The target was a bacterial DUF59 domain-containing protein, with this sequence: MALTQEQETQIRERLMTVYDPELGIDIINLGLVYGIDRDDEGNVLITMTLTSPGCPIGPMLEEMIRDRLSELPFVKETYVQLVWQPRWDPRVHCSEEAKLALGIWE

The starting binder was a nanobody (VHH): QVQLQESGGGLVQAGGSLRLSCAASGTTSGILRMGWYRQAPGKERELVASINSNGAPIYADSVKGRFTISRDNAKNTVYLQMNSLKPEDTAVYYCAVTSFRRGGGPTLVSYWGQGTQVTVSS

Folding the sequences together gives this model.
Amino acid sequence: MALTQEQETQIRERLMTVYDPELGIDIINLGLVYGIDRDDEGNVLITMTLTSPGCPIGPMLEEMIRDRLSELPFVKETYVQLVWQPRWDPRVHCSEEAKLALGIWE
Amino acid sequence: QVQLQESGGGLVQAGGSLRLSCAASGTTSGILRMGWYRQAPGKERELVASINSNGAPIYADSVKGRFTISRDNAKNTVYLQMNSLKPEDTAVYYCAVTSFRRGGGPTLVSYWGQGTQVTVSS
């Protein structure tokens, strides 16, 4: 089943409380989350990347994401799939707020 | 189990267009994402595009603006419209589906088509 607009918004709001520990910016504003999916049973798939492929924080972020989304009543289980395409590019993927925080502006 | 049937590959001159199709059958109710990957000789398989059930796409940087992915949920079919083709797009293109597998522990499972050759001549 597809997510409703409201469900997707609630998921994104919870993901905004999951921070990259080195950059101090949440994974939504960093643009690391590429997709959100939900099946008929309430299992959620987060398709995302990391700031680099060798980053050791993937398992920690996955656990944080699972924990935060477990607070939502329509979420049964949460899974994270790491992908490396498109490559994360802060100039393209970051929100305006994140770009400012990272010093990526004119 | 999900079975995938690809079509639409072939030989085309640079600047041309092709449209790939992939129909999924079998146990399709658990499909989360459908998409296309490609593998050129001597290179790793890479994402081209994927799309979720709401129609939200993900594109590789190398194909943005040239390729369009779409999905017909009623037919469990994913399409890839490939425009402005370049010789570097030459590869075997694989349809892929991501689904949850149930059992002792939850697991993401990918199902793959047999692949269709796309060759772009200069």

The site lay mainly on the target's strands, spanning Tyr34 to Asp39, Asn43 to Thr47 and Glu77 to Gln81, along with nearby loops and the helix bearing Glu8. Numbering ran sequentially along each chain, without an antibody scheme. All structures and binding outcomes here came from computation, and none was measured. Each design was made from, and compared with, the best one so far, called the parent. The starting nanobody could not be placed reliably on the target.

The first design put leucine in place of Asn52 in CDR2 and valine in place of Phe100 in CDR3, neither of which had assignable contacts. With both included, the binder was predicted to underperform the parent. Its placement stayed uncertain, so no contacts explained the decline.

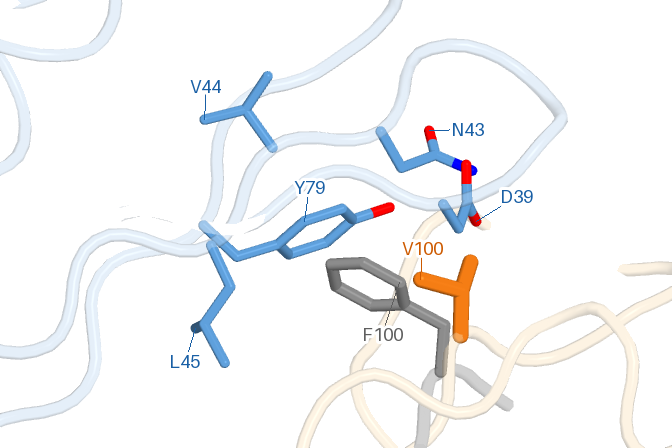
Valine in place of Phe100 near target Asp39, Leu45 and Tyr79, with the old side chain gray, the new one orange and target residues blue. Each close-up shows one of several predicted models, with close polar atoms joined by dashes; only those that persist from model to model count as bonds in the text.

The second design put histidine in place of Asn52, again in the starting nanobody. When this mutation was applied, predicted binding went down. There was still no dependable pose to interpret, and the parent stayed.

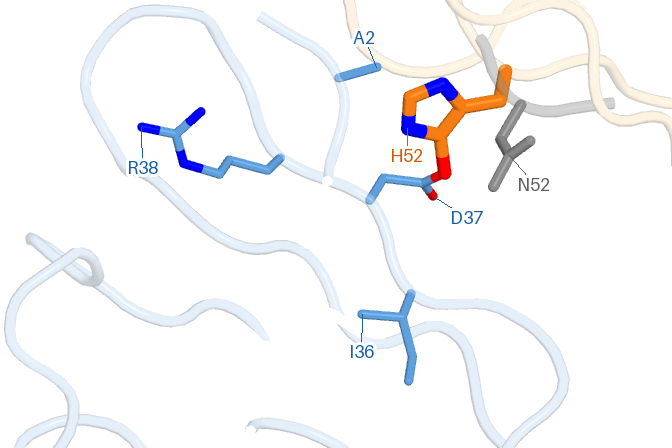
Histidine in place of Asn52, with target Ala2, Ile36, Asp37 and Arg38.

The third design put threonine in place of the same Asn52. Its modelled affinity was much higher than the parent's. The binder now settled into a defined pose, with Thr52 against target Gly35 and Asp37. A short, branched side chain probably suited the shallow surface over the glycine. This design became the parent.

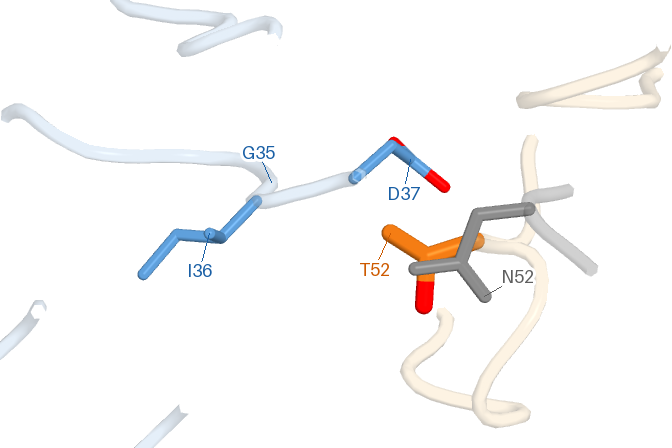
Threonine in place of Asn52, with target Gly35, Ile36 and Asp37.

The fourth design put asparagine in place of Ala56, a CDR2 residue with no consistent target contact. With asparagine included, the binder was expected to outbind the parent. Asn56 formed a hydrogen bond to target Glu8, which alanine's methyl group could not offer and which likely explained the gain. The mutation was carried forward.

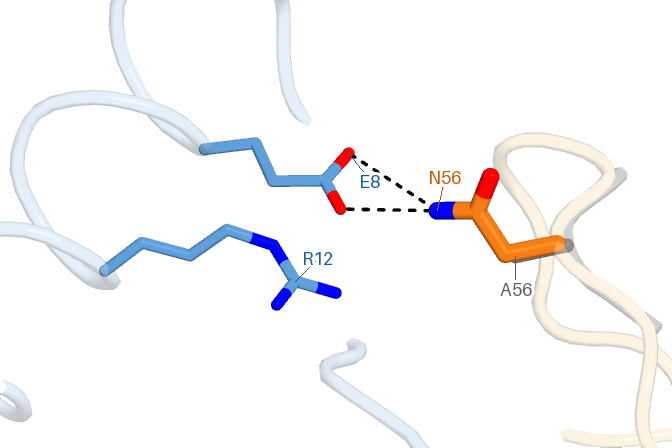
Asparagine in place of Ala56, with target Glu8 and Arg12.

The fifth design put histidine in place of Thr52, which lay against target Gly35 and Asp37, and threonine in place of CDR3's Leu108, which covered target Leu45, Tyr79 and Gln81. When both were applied, computed binding fell sharply. No reliable pose remained. Histidine may have been too bulky, or threonine too small and polar for the hydrophobic patch.

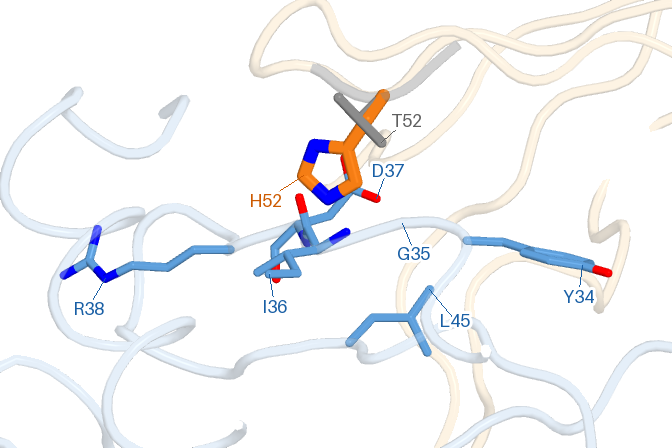
Histidine in place of Thr52, overlaid on the parent's pose, with target Tyr34 to Arg38 and Leu45.

The sixth design put alanine alone in place of Thr52, at the same contact with target Gly35 and Asp37. Its predicted affinity was far lower than the parent's, and its placement became uncertain. Smallness was evidently not enough, which suggested that threonine's branch filled useful space against the strand.

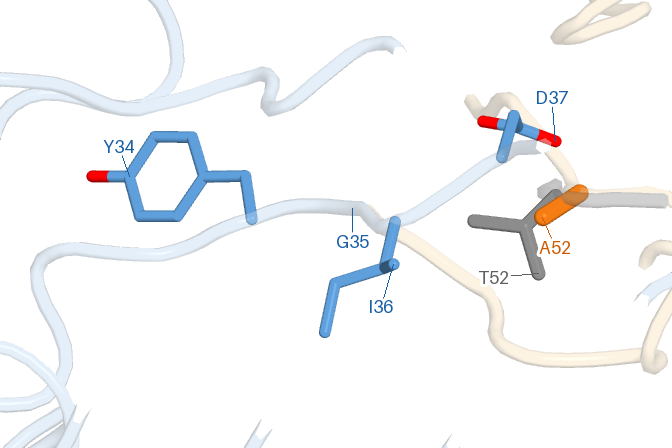
Alanine in place of Thr52, overlaid on the parent's pose, with target Tyr34 to Asp37.

The seventh design put lysine in place of CDR1's Ser29, which grazed target Asp40, and methionine in place of CDR3's Thr98, which brushed target Leu45 and Gln81. With these included, the binder was predicted to fall far short of the parent. It lost its defined pose. Either longer side chain might have crowded the interface, but no contacts were available to show it.

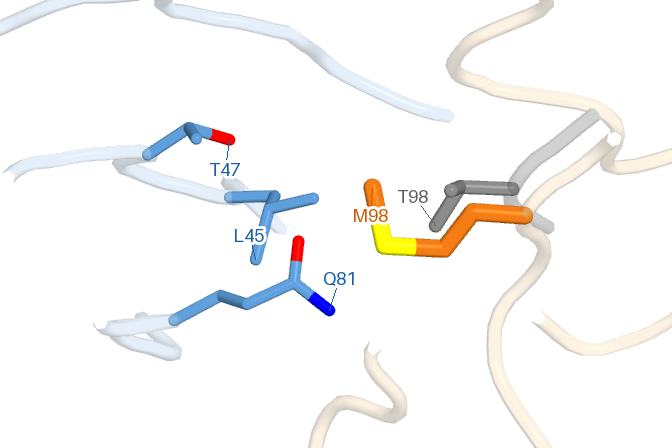
Methionine in place of Thr98, with target Leu45, Thr47 and Gln81.

The eighth design put leucine in place of CDR1's Arg33, which rested on target Thr47, and asparagine in place of the lightly engaged Thr98. When the pair was applied, modelled binding went down. Leu33 met target Leu45, while Asn98 only grazed target Gln81. The binder's Asp61 gained contacts with target Gln85 to Arg87, but its Thr52 left target Asp37, and its Leu47 and Asn56 lost their hydrogen bonds to target Gln85 and Glu8, respectively. The losses apparently outweighed the gains.

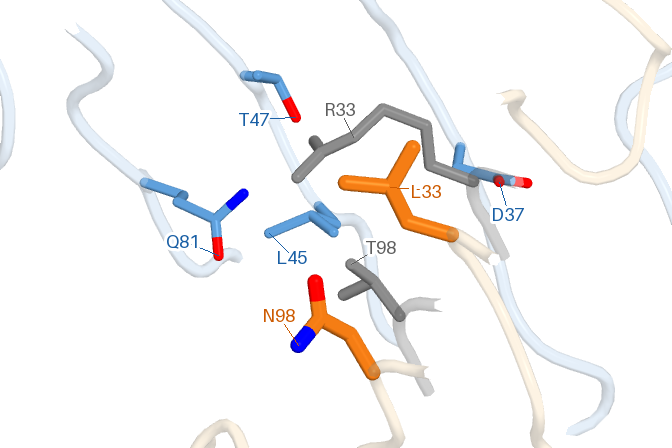
Leucine in place of Arg33 and asparagine in place of Thr98, with target Asp37, Leu45, Thr47 and Gln81.

The ninth design combined asparagine in place of Thr98 with valine in place of Pro106, a CDR3 residue resting on target Glu77. Its computed affinity was higher than the parent's. Asn98 brushed target Leu45 and Gln81 as threonine had, whereas Val106 lay against target Tyr79. Hydrophobic contact with that ring was a plausible cause, although neither mutation was tested alone. Both were carried forward.

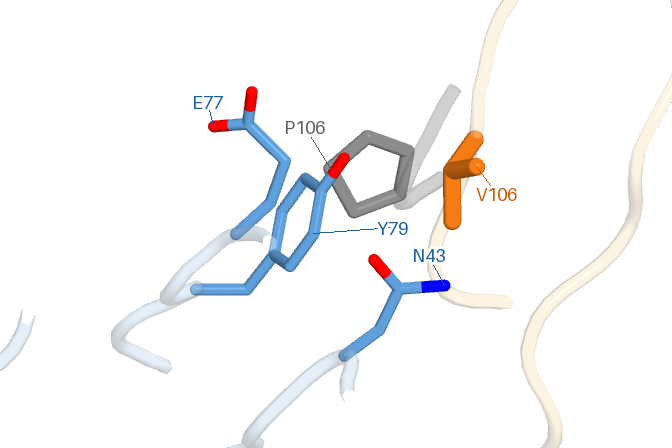
Valine in place of Pro106, with target Asn43, Glu77 and Tyr79.

The tenth design put threonine in place of CDR1's Leu32, which contacted target Asp37, Asp39 and Leu45. With threonine included, the binder was expected to track the parent closely. Thr32 kept those partners and added target Arg38, and the binder's Ser29 gained a backbone hydrogen bond with target Asp40. Meanwhile, the binder's Arg102 lost its salt bridge to target Asp39 and approached the like-charged target Lys76. These changes may have cancelled out, and the parent was retained.

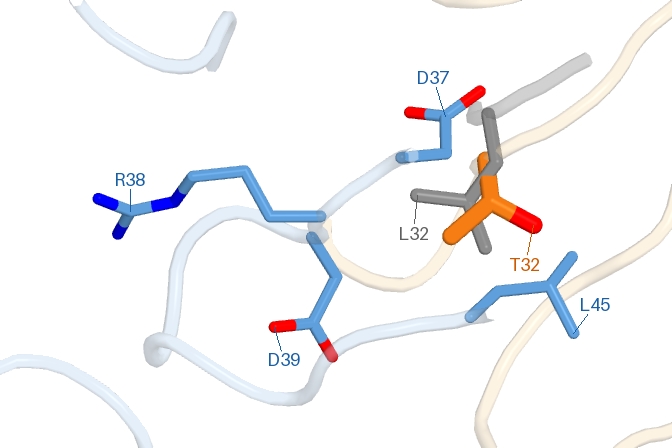
Threonine in place of Leu32, with target Asp37, Arg38, Asp39 and Leu45.

The eleventh design put aspartate in place of CDR2's Ser53, hydrogen-bonded to target Asp37, and tyrosine in place of Phe100, nestled among target Asp39, Asn43, Val44, Leu45 and Tyr79. When both were applied, predicted binding dropped steeply, leaving no trustworthy pose. The acidic strand could have repelled aspartate, and tyrosine's hydroxyl may have lacked room.

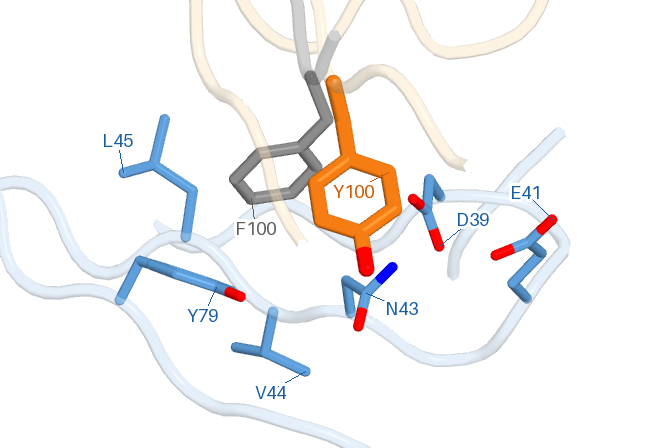
Tyrosine in place of Phe100, overlaid on the parent's pose, with target Asp39, Asn43, Leu45 and Tyr79.

The twelfth design put histidine in place of CDR2's Asn54 and isoleucine in place of CDR3's Arg102. Asn54 had hydrogen-bonded to the target's Glu8 and Leu3 backbone, and Arg102 had formed salt bridges with target Asp39 and Glu41. The variant's modelled affinity was far below the parent's. It could not be placed with confidence, perhaps because both loops gave up well-matched polar side chains at once.

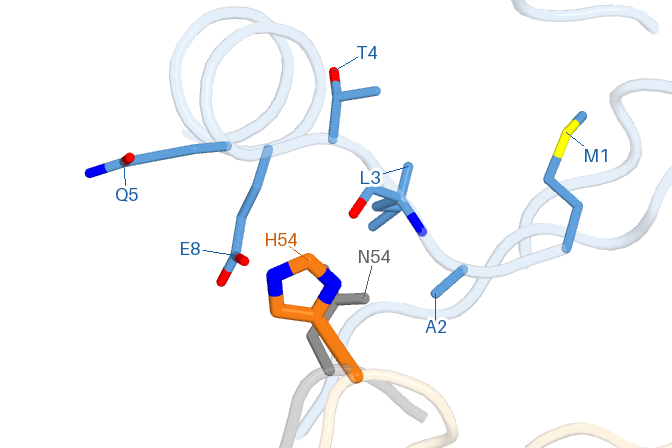
Histidine in place of Asn54, with target Met1 to Gln5 and Glu8.

The thirteenth design put tryptophan in place of Thr52, beside target Gly35 and Asp37, and leucine in place of the salt-bridging Arg102. With these included, the binder was predicted to underperform the parent by a wide margin. It adopted a different pose, with Trp52 on target Tyr34, Thr47 and Val83 and bonded to the Gln85 backbone, and Leu102 on target Asn43, Leu45 and Tyr79. The large ring probably could not fit where threonine had, though losing the charge may also have mattered.

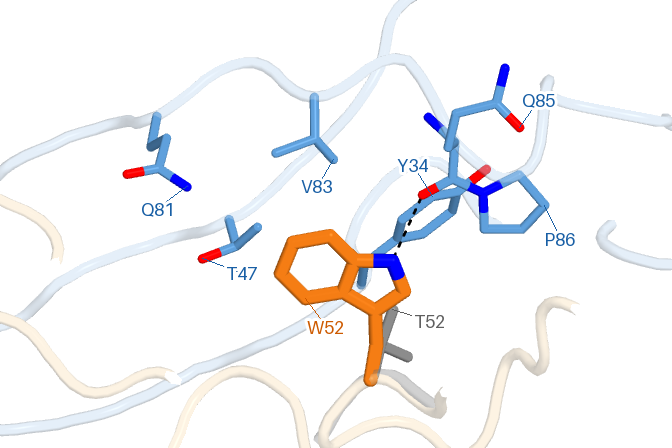
Tryptophan in place of Thr52, with the parent overlaid on the new pose, near target Tyr34, Thr47, Val83 and Gln85.

The fourteenth design put isoleucine in place of Leu32, which touched target Asp37, Asp39 and Leu45, and proline in place of Val106, which touched target Tyr79. When the pair was applied, computed binding went far down. Ile32 kept leucine's partners, and Pro106 met target Asn43 and made a backbone hydrogen bond to Tyr79. The binder's Arg33 gained bonds to target Asp37 and Thr47, but its Leu47, Thr52 and Leu108 lost interactions with target Gln85, Gly35 and Gln81, respectively. Such scattered losses suggested poorer seating overall.

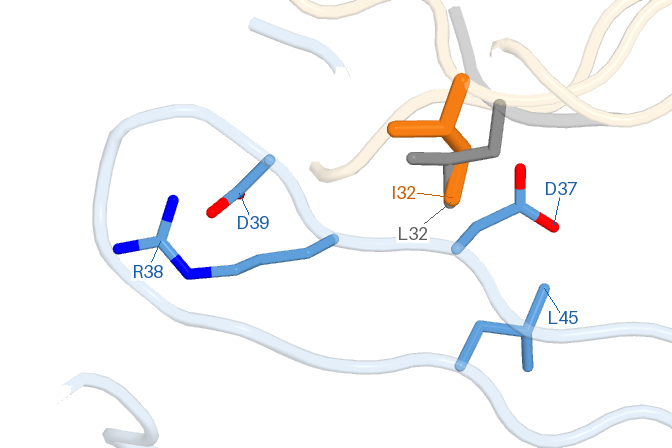
Isoleucine in place of Leu32, with target Asp37, Arg38, Asp39 and Leu45.

The fifteenth design put alanine in place of Thr52, over target Gly35 and Asp37, and glutamate in place of Asn98, just reaching target Leu45 and Gln81. Its expected affinity was much lower than the parent's. Glu98 hydrogen-bonded to target Gln81, but Ala52 scarcely reached target Ile36 and Asp37. The binder's Asn54 no longer packed against target Leu3, and its Asn56 lost the bond to target Glu8. Given alanine's earlier result alone, a loosened CDR2 was the likely cause.

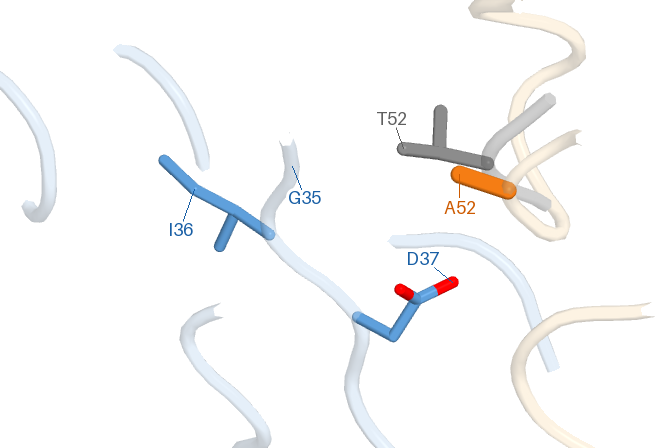
Alanine in place of Thr52, with target Gly35, Ile36 and Asp37.

The sixteenth design put glycine in place of Ser29, which grazed target Asp40, and isoleucine in place of Val106, which rested on target Tyr79. With both included, the binder was predicted to outbind the parent. Gly29 remained marginal, while Ile106 reached target Asn43 and Glu77 as well as Tyr79, and the binder's Leu32 added target Arg38. Broader packing plausibly helped, though glycine's flexibility could also have contributed. This design became the parent.

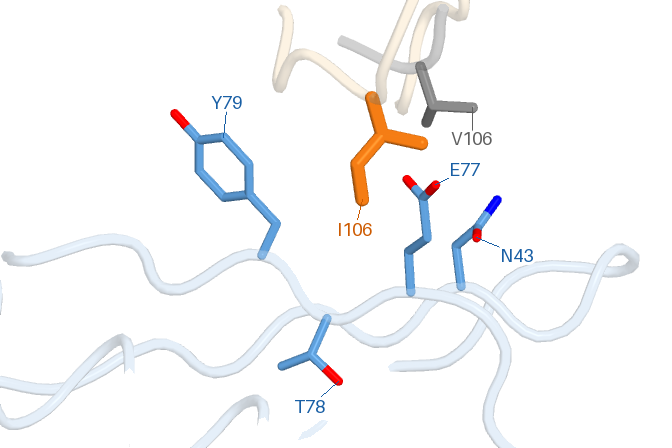
Isoleucine in place of Val106, with target Asn43, Glu77, Thr78 and Tyr79.

The seventeenth design put isoleucine in place of Asn98, still brushing target Leu45 and Gln81, and phenylalanine in place of Arg102, which now sat near target Lys76. When both were applied, modelled binding fell heavily, and the pose became unreliable. Removing a like charge might have been expected to help, so the parent's contacts did not explain the result.

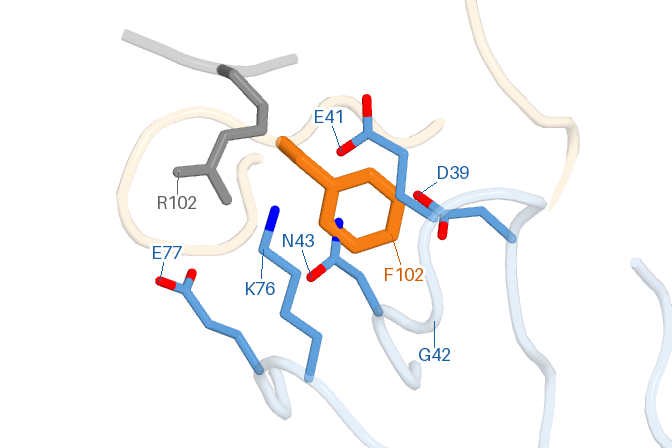
Phenylalanine in place of Arg102, overlaid on the parent's pose, with target Asp39, Glu41 and Lys76.

The sixteenth design was the best overall, with a confidently modelled interface and far better predicted binding than the start. Its new residues were Gly29, Thr52, Asn56, Asn98 and Ile106, giving this sequence: QVQLQESGGGLVQAGGSLRLSCAASGTTGGILRMGWYRQAPGKERELVASITSNGNPIYADSVKGRFTISRDNAKNTVYLQMNSLKPEDTAVYYCAVNSFRRGGGITLVSYWGQGTQVTVSS

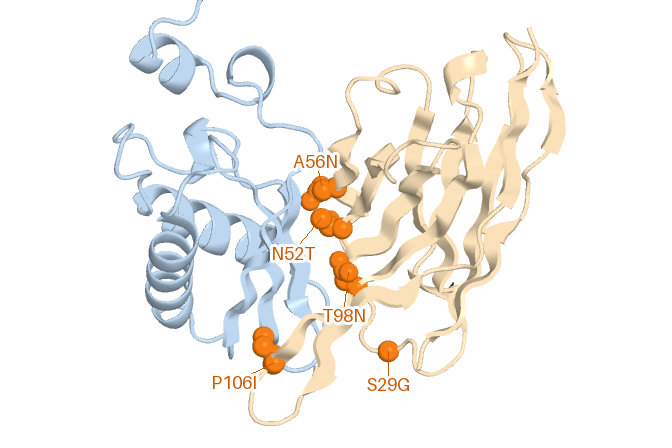
The final complex, with the target pale blue, the binder pale orange and side chains that differ from the start as orange spheres.

The predictions favored a compact, polar CDR2. Threonine at binder position 52, against target Gly35 and Asp37, had the clearest support, followed by asparagine at 56, bonded to target Glu8. Between them, Ser53 hydrogen-bonded to target Asp37, and Asn54 to target Leu3 and Glu8. In CDR3 the predictions favored hydrophobic side chains, with Phe100, Ile106 and Leu108 covering the patch around target Leu45 and Tyr79, although that evidence came from paired mutations. The binder's Leu32 and Arg33 also lay across the strands, while its Leu47 met target Gln85 and its Ile58 met target Tyr34 and Pro86.

The main thing the predictions disfavored was a smaller or bulkier side chain at binder position 52. Designs that replaced Arg33, Ser53, Asn54, Phe100, Arg102 or Leu108, restored Pro106, or put methionine, glutamate or isoleucine at 98 also fared worse, always alongside another mutation. New contacts did not improve predicted binding when they came at the cost of CDR2's hold on the target.